The surface of head decoration protein that this nanobody covers is made mostly of loops, bordered by a few helical residues. It presents acidic side chains alongside aliphatic ones, with exposed backbone available for hydrogen bonding.

Target sequence: MNNIKKFNGSRQKVVFDSMTLATYPGGVIIDNVDAKARFTDGIIPAGAVVVPSDGKFKIVNADLTATNIKGAIGLVLQDVAIEDFTQSSVVIDATVRIVALPDKEQAGAALLVKELPSLKFI

Starting nanobody sequence: QLQLVESGGGLVQAGGSLRLSCTASGSSKVMGWFRQGPGKEREFVASIIVSNGGTYYADSVKGRFTISRDNAKNTLYLQMNSLKSEDTAVYYCAARTYGSSSQSWNHWGKGTRVTVSS

Computed backbone of the complex, before any changes:
Amino acid sequence: MNNIKKFNGSRQKVVFDSMTLATYPGGVIIDNVDAKARFTDGIIPAGAVVVPSDGKFKIVNADLTATNIKGAIGLVLQDVAIEDFTQSSVVIDATVRIVALPDKEQAGAALLVKELPSLKFI
Amino acid sequence: QLQLVESGGGLVQAGGSLRLSCTASGSSKVMGWFRQGPGKEREFVASIIVSNGGTYYADSVKGRFTISRDNAKNTLYLQMNSLKSEDTAVYYCAARTYGSSSQSWNHWGKGTRVTVSS
Repeated sequence: MNNIKKFNGSRQKVVFDSMTLATYPGGVIIDNVDAKARFTDGIIPAGAVVVPSDGKFKIVNADLTATNIKGAIGLVLQDVAIEDFTQSSVVIDATVRIVALPDKEQAGAALLVKELPSLKFI
Repeated sequence: QLQLVESGGGLVQAGGSLRLSCTASGSSKVMGWFRQGPGKEREFVASIIVSNGGTYYADSVKGRFTISRDNAKNTLYLQMNSLKSEDTAVYYCAARTYGSSSQSWNHWGKGTRVTVSS
């Protein structure tokens, strides 16, 4: 019998409470231009904010402002590799750990609280 | 705490192939390869998401290099084909673990040298 040893001292490191979350129906396609510019290692991290842009969705490649997150639909659920058609699940209702967010989202958390009222930021 | 140990570097002729390995002592969310050529800054090569296998490549290596991972051995690989002299570098294994930020490469190996001769 193999016992899998769980390391449970790092709960602040996960972005979402995985037991009680809701996602945007059908997921989204994230435009890759701003994503590549911001995430040069090609990985959109969990917790990155997703905003509408020109009939598509995108990542914000700047410090967050009330203007550039206007209409945000939610946060990326899991790390996703940037592709020609980058599909992602987007969390719209969950408890979110601010300390685990990507750098710009962490710094702009007060703005995200206002724009995404279905998320509980802790 | 997480240790990353690279192996498989060496001397190879242009057009040849080489496979690098990186054994990890613990869990991570993303693993990747970086390289530093003579007189250059460290640059990104390839990344892989541990949970779903999603990969990303620098434009300079697309189609020639393949990143992969053996979950059972906790080992990261970089298959390098059609090697060019500009691929000469020290190759570093890197990992993102869970931490205060979801995007930091916070663990690095000591590197393995690849030299491509013409």

All structures and binding effects here are predictions, not measurements, and may be mistaken. Residues are numbered sequentially along each chain, without an antibody numbering scheme.

In the starting complex, target D41 forms a salt bridge with binder R96, hydrogen-bonds to W105 and lies against F44, while its backbone bonds to S47. Binder Y56 rests on target D41, G42 and I82, and binder I49 on target I43, D79, V80 and A81. Binder K29 pairs with target D79. Binder Y98 meets target K13 and V14, and binder Q103 meets target P45, P102 and D103. Each trial alters the running best, initially this design.

## Trial 1: positions 56 and 98

In terms of predicted binding, Y to R at position 56 together with Y to V at position 98 is a large step backward from the running best. Two rings are removed, one from target D41, G42 and I82, the other from target K13 and V14. The variant cannot be placed reliably on the target, and the paired change does not show which loss matters.

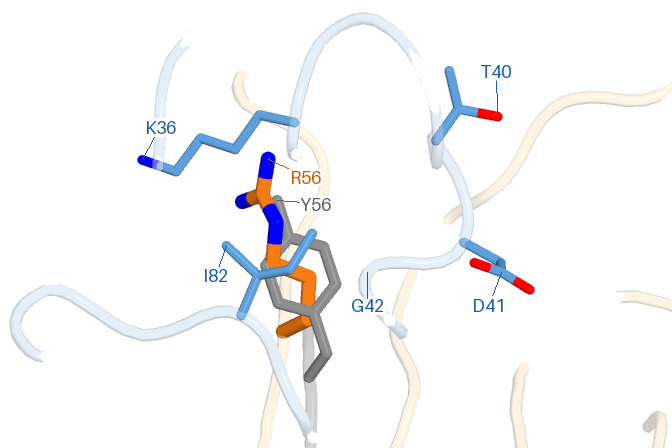
Y to R at binder position 56 near target D41, G42 and I82, with the old side chain gray, the new one orange and target residues blue. The close-ups each come from a single predicted structure, whose polar contacts are dashed; only those that persist from model to model count as bonds in the text.

## Trial 2: position 56

As far as binding the target goes, Y to L at position 56 is predicted to be strongly detrimental. Leucine remains hydrophobic, yet no dependable binding geometry emerges. A branched side chain probably cannot replace the broad, flat face that tyrosine lays over target D41, G42 and I82. The starting design stays.

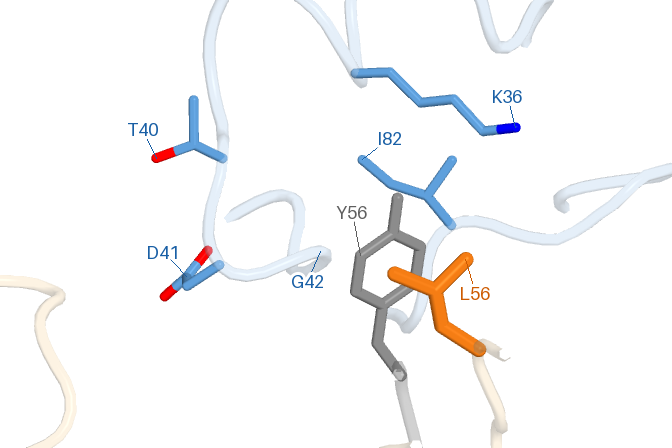
Y to L at binder position 56, beside target D41, G42 and I82.

## Trial 3: position 100

Following S to G at position 100, the binder is expected to hold the target more tightly. Serine only grazes target V99, A100 and Q106, and glycine grazes the first two, while binder Y98 loses its contact with target V14. These contacts do not explain the gain. The substitution is carried forward.

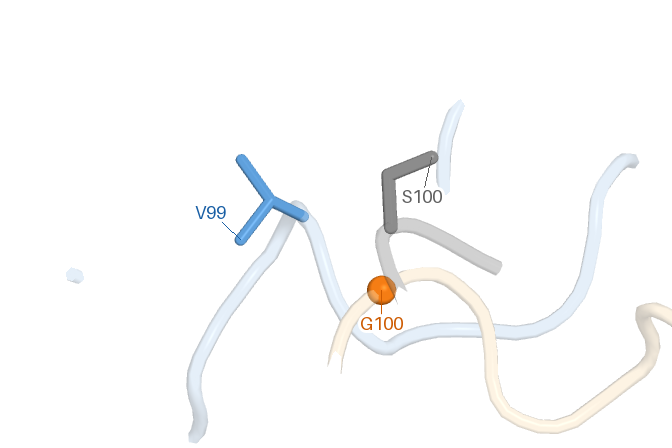
S to G at binder position 100, near target V99.

## Trial 4: position 56

With binder G100 in place, Y to L at position 56 is a major setback in computed binding. The ring's contacts with target D41, G42 and I82 again give way to an uncertain arrangement. The glycine evidently does not compensate, and tyrosine is retained.

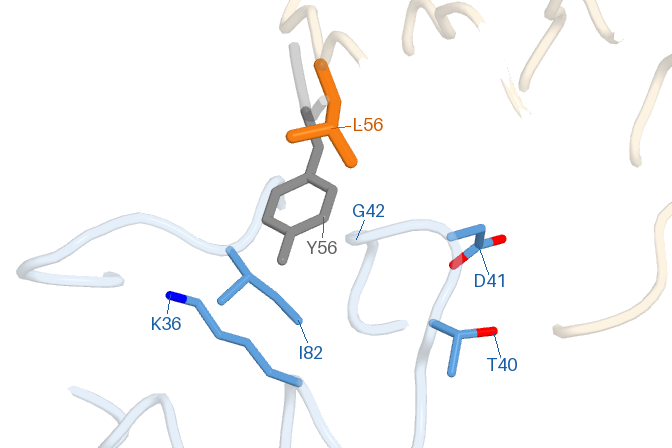
Y to L at binder position 56, with target K36, T40, D41, G42 and I82.

## Trial 5: position 96

For binding to the target, R to G at position 96 is predicted to be very harmful. Glycine has no side chain to continue the salt bridge with target D41, and the variant has no well-defined position on the target. The charge pair plausibly offsets the cost of enclosing a carboxylate among the binder's aromatic rings. Arginine stays.

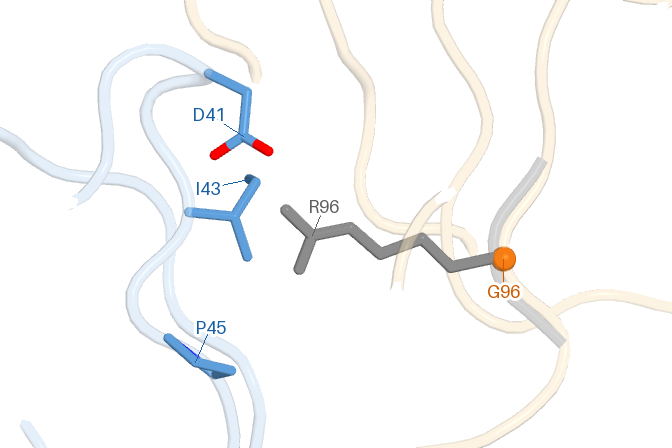
R to G at binder position 96, with the variant laid onto the earlier pose near target D41, I43 and P45.

## Trial 6: position 99

After G to M at position 99, the nanobody is expected to bind much less tightly. Glycine makes no steady target contact, whereas methionine lies against target I43, D79 and V80 in a different binding orientation. Binder I49 covers those residues in the running best, so the long side chain may compete for an occupied patch. New contacts need not help when the complex rearranges around them, and the variant is dropped.

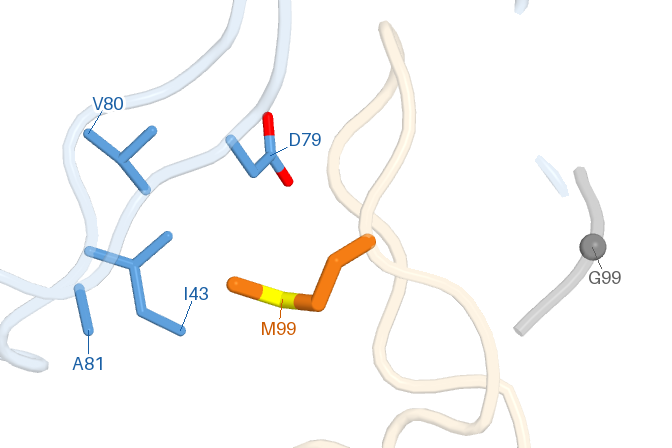
G to M at binder position 99, with the old binder laid onto the new pose near target I43, D79 and V80.

## Trial 7: position 96

In terms of modelled binding, R to H at position 96 falls far behind the running best. Arginine pairs with target D41, but with histidine no trustworthy complex emerges. Histidine is shorter and mostly uncharged at neutral pH. Together with the glycine result, this suggests that the site needs arginine's reach, its charge or both.

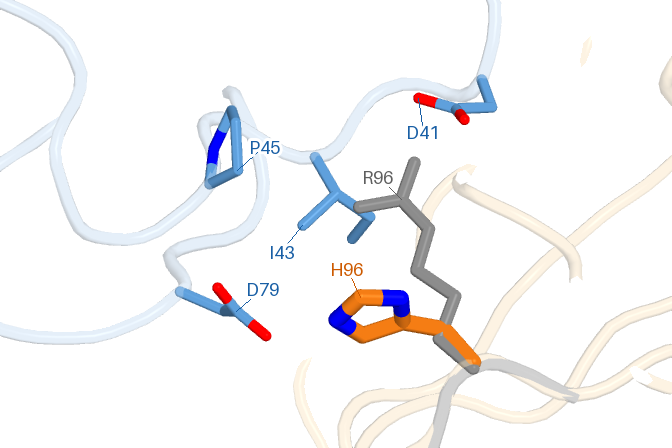
R to H at binder position 96, with the variant laid onto the earlier pose near target D41, I43 and D79.

## Trial 8: position 56

As far as predicted binding goes, Y to F at position 56 is detrimental. Phenylalanine covers the same target residues, D41, G42 and I82, and costs less than leucine does. The ring therefore seems to supply much of what this position needs. The hydroxyl apparently adds something too, although the contacts do not show what, and tyrosine is kept.

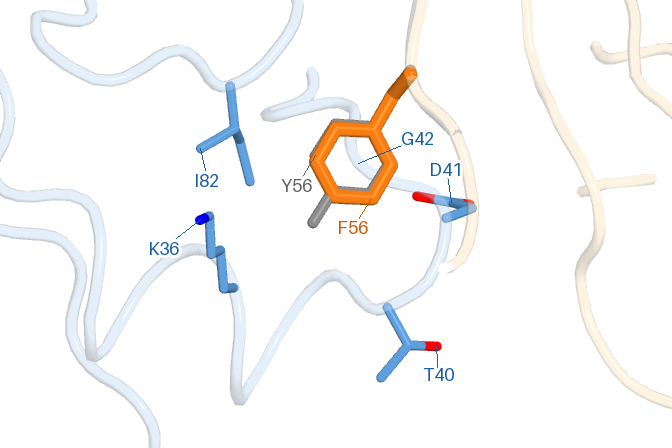
Y to F at binder position 56, against target D41, G42 and I82.

## Trial 9: position 105

Following W to Y at position 105, the binder is predicted to bind more tightly. Both residues lie against target D41 and hydrogen-bond to it, though the smaller phenol may fit better. The neighbouring loop also exchanges hydrogen bonds: the backbone of binder G100 gains one to that of target D103, while binder S101 and S102 lose theirs to the target backbone at L101, A46 and A100. This variant becomes the running best.

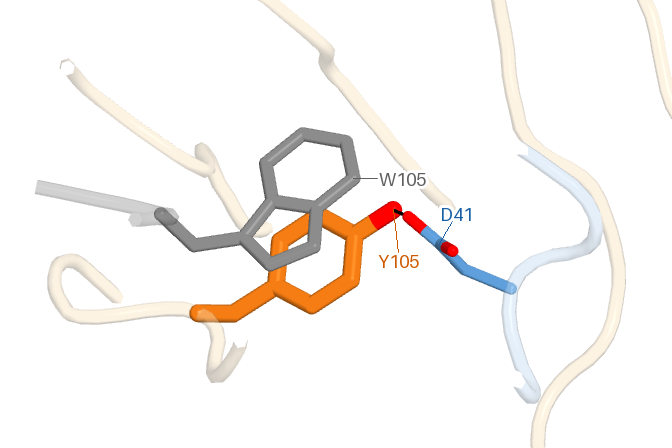
W to Y at binder position 105, beside target D41.

## Trial 10: position 100

In terms of computed binding, G to V at position 100 is neither a gain nor a loss. Glycine makes backbone hydrogen bonds with target L101 and D103, whereas valine only brushes target V99 and L101. Binder Q103 also leaves target F39. These loop contacts appear dispensable, and glycine stays.

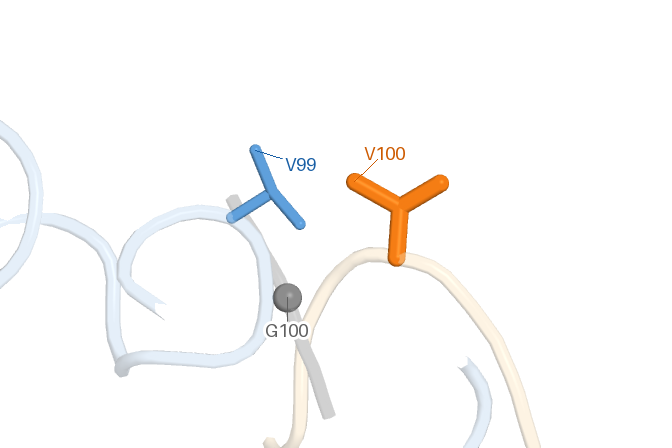
G to V at binder position 100, with the old binder laid onto the new pose near target V99.

## Trial 11: positions 56 and 99

For target binding, Y to R at position 56 with G to Y at position 99 is predicted to be highly detrimental. The ring over target D41, G42 and I82 is removed, and bulk is added where glycine skims target V99, A100 and L101. No reliable placement results. Earlier trials make either substitution a plausible cause, and neither is kept.

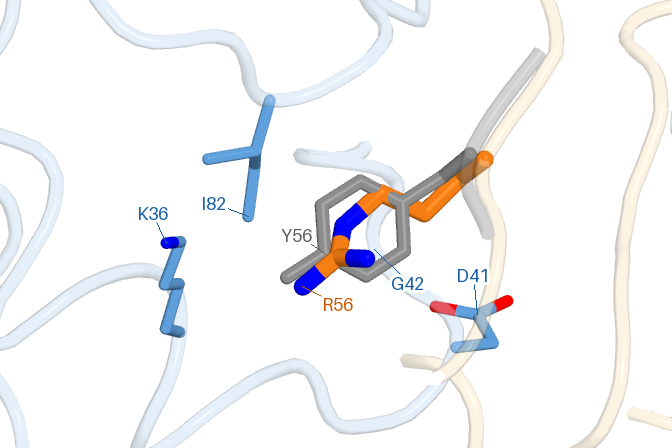
Y to R at binder position 56, near target K36, D41, G42 and I82.

## Trial 12: position 105

With Y to E at position 105, the nanobody is expected to bind less tightly. Tyrosine's packing and hydrogen bond with target D41 disappear, and glutamate finds no steady partner, perhaps because the two carboxylates repel. As the binder shifts, its S47 moves from target I43 onto D41, and its G100 loses the backbone bond to target D103. Tyrosine remains.

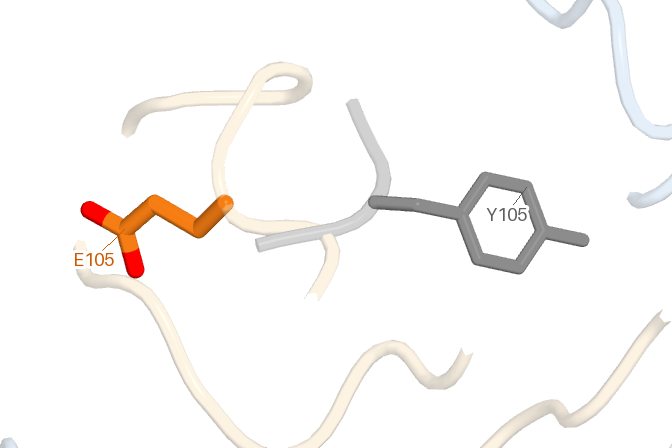
Y to E at binder position 105, with the old binder laid onto the new pose and no target residue close enough to draw.

## Trial 13: position 49

In terms of predicted binding, I to H at position 49 is a large step backward. Isoleucine spans target I43, D79, V80 and A81, while histidine touches only D79, with a hydrogen bond. The binder shifts, gaining contacts through its F44, S101 and S102 but losing those from S47 to target I43 and from G100 to target D103. The additions seem a poor exchange for hydrophobic coverage, and isoleucine stays.

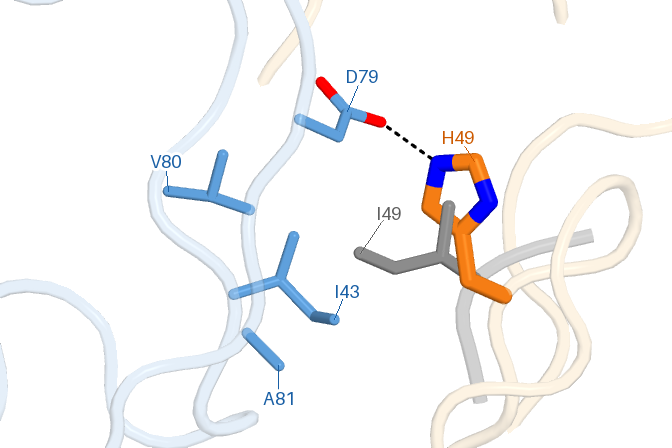
I to H at binder position 49, among target I43, D79, V80 and A81.

## Trial 14: positions 52 and 98

As far as binding the target goes, N to S at position 52 with Y to R at position 98 is predicted to be beneficial. Serine gives up asparagine's hydrogen bond to the backbone of target D79. Arginine barely reaches target V99, whereas tyrosine rests on target Q12 and K13. The binder shifts, and its G100 loses the backbone bond to target D103. These losses do not explain the improvement, and neither substitution can be credited alone. Both are carried forward.

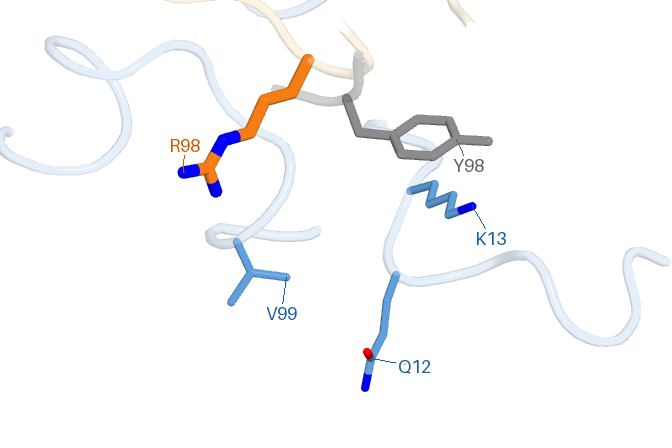
Y to R at binder position 98, with target Q12, K13 and V99.

## Trial 15: position 49

Following I to L at position 49, the binder is expected to hold the target less tightly. Leucine still meets target I43, D79, V80 and A81, but the complex shifts. Since the two residues are isomers, the patch probably distinguishes shape as well as hydrophobicity, preferring isoleucine's branch close to the backbone. The running best is unchanged.

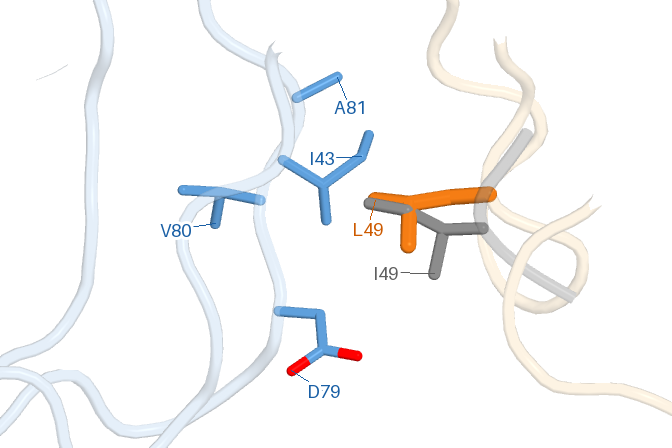
I to L at binder position 49, against target I43, D79, V80 and A81.

## Trial 16: position 104

In modelled binding, S to T at position 104 is about level with the running best. Serine has only a glancing contact with target D103, and threonine has no steady one as the binder shifts. The added methyl group appears to have little to gain or disturb here, and it is not adopted.

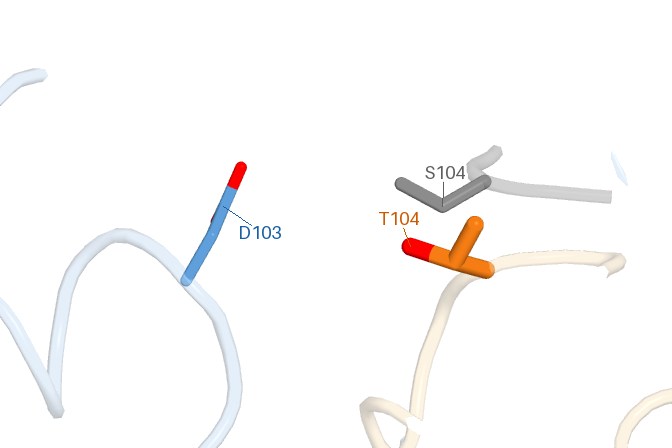
S to T at binder position 104, near target D103.

## Trial 17: position 100

As far as predicted binding goes, G to Y at position 100 is neutral. Glycine now lightly touches target F39, P45, P102 and D103. In a shifted complex, tyrosine settles against both prolines and makes a backbone hydrogen bond with target D103. Aromatic rings often pair well with proline, but these contacts bring no evident net benefit, so glycine is retained.

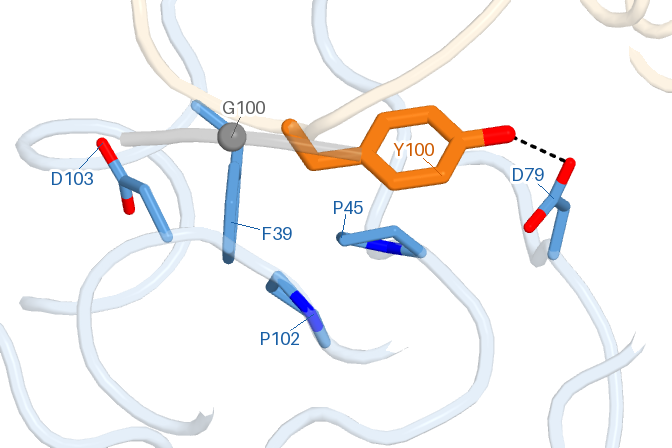
G to Y at binder position 100, with target F39, P45, P102 and D103.

## Trial 18: positions 99 and 103

After G to S at position 99 and Q to S at position 103, the nanobody is expected to bind about as tightly as the running best. Binder S99 rests on target P45 and P102, which glycine only grazes, and neither residue at binder position 103 has a steady contact. A small side chain thus seems tolerable at position 99, at least in this pairing. Neither substitution is kept.

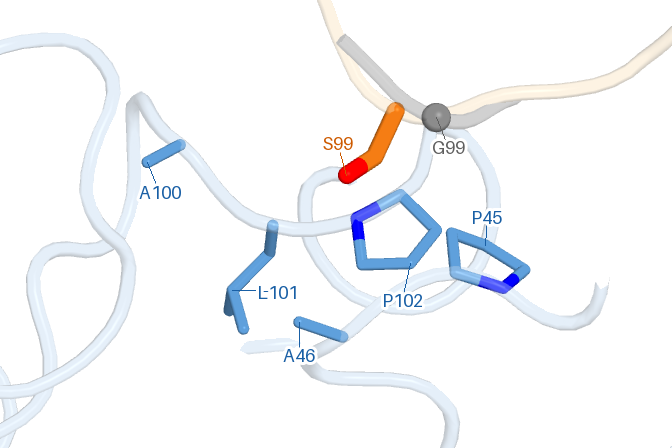
G to S at binder position 99, near target P45, A46 and P102.

## Trial 19: position 49

In terms of computed binding, I to Y at position 49 is a severe step backward. Isoleucine's fit against target I43, D79, V80 and A81 gives way to a complex with no dependable geometry. The ring is probably too large for a site where even leucine is unfavorable, and the variant is set aside.

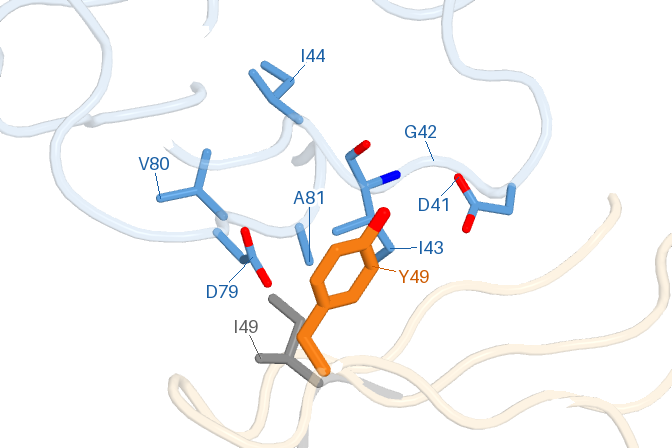
I to Y at binder position 49, with the variant laid onto the earlier pose near target I43, D79, V80 and A81.

## The resulting interface

The best design overall comes from trial 14 and is predicted to bind far better than the start. It carries N to S at position 52, Y to R at position 98, S to G at position 100 and W to Y at position 105, and its interface is modelled with confidence.

Final nanobody sequence: QLQLVESGGGLVQAGGSLRLSCTASGSSKVMGWFRQGPGKEREFVASIIVSSGGTYYADSVKGRFTISRDNAKNTLYLQMNSLKSEDTAVYYCAARTRGGSSQSYNHWGKGTRVTVSS

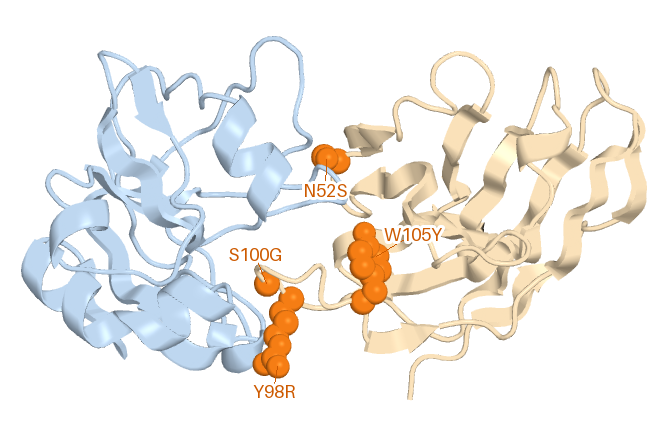
The whole final complex, with the target pale blue, the binder pale orange and side chains that differ from the start as orange spheres.

The predictions favor a binder that surrounds target D41. This calls for arginine at position 96, which supplies the salt bridge and also bonds to the backbone of target I43, and for tyrosines at positions 56 and 105. Binder F44 and S47 complete the enclosure. On the adjoining patch of target I43, D79, V80 and A81, the preference is for isoleucine at position 49, accompanied by binder V30 on target I43 and binder K29 paired with target D79. The roles of binder K29, V30, F44 and S47 rest on modelled contacts alone.

Binder positions 100 and 104 appear more permissive, and extra contacts at 100 need not improve predicted affinity. The changes to avoid are loss of the long, positive side chain at 96, loss of the ring or its hydroxyl at 56, an acid at 105, a different shape at 49 and a large side chain at 99.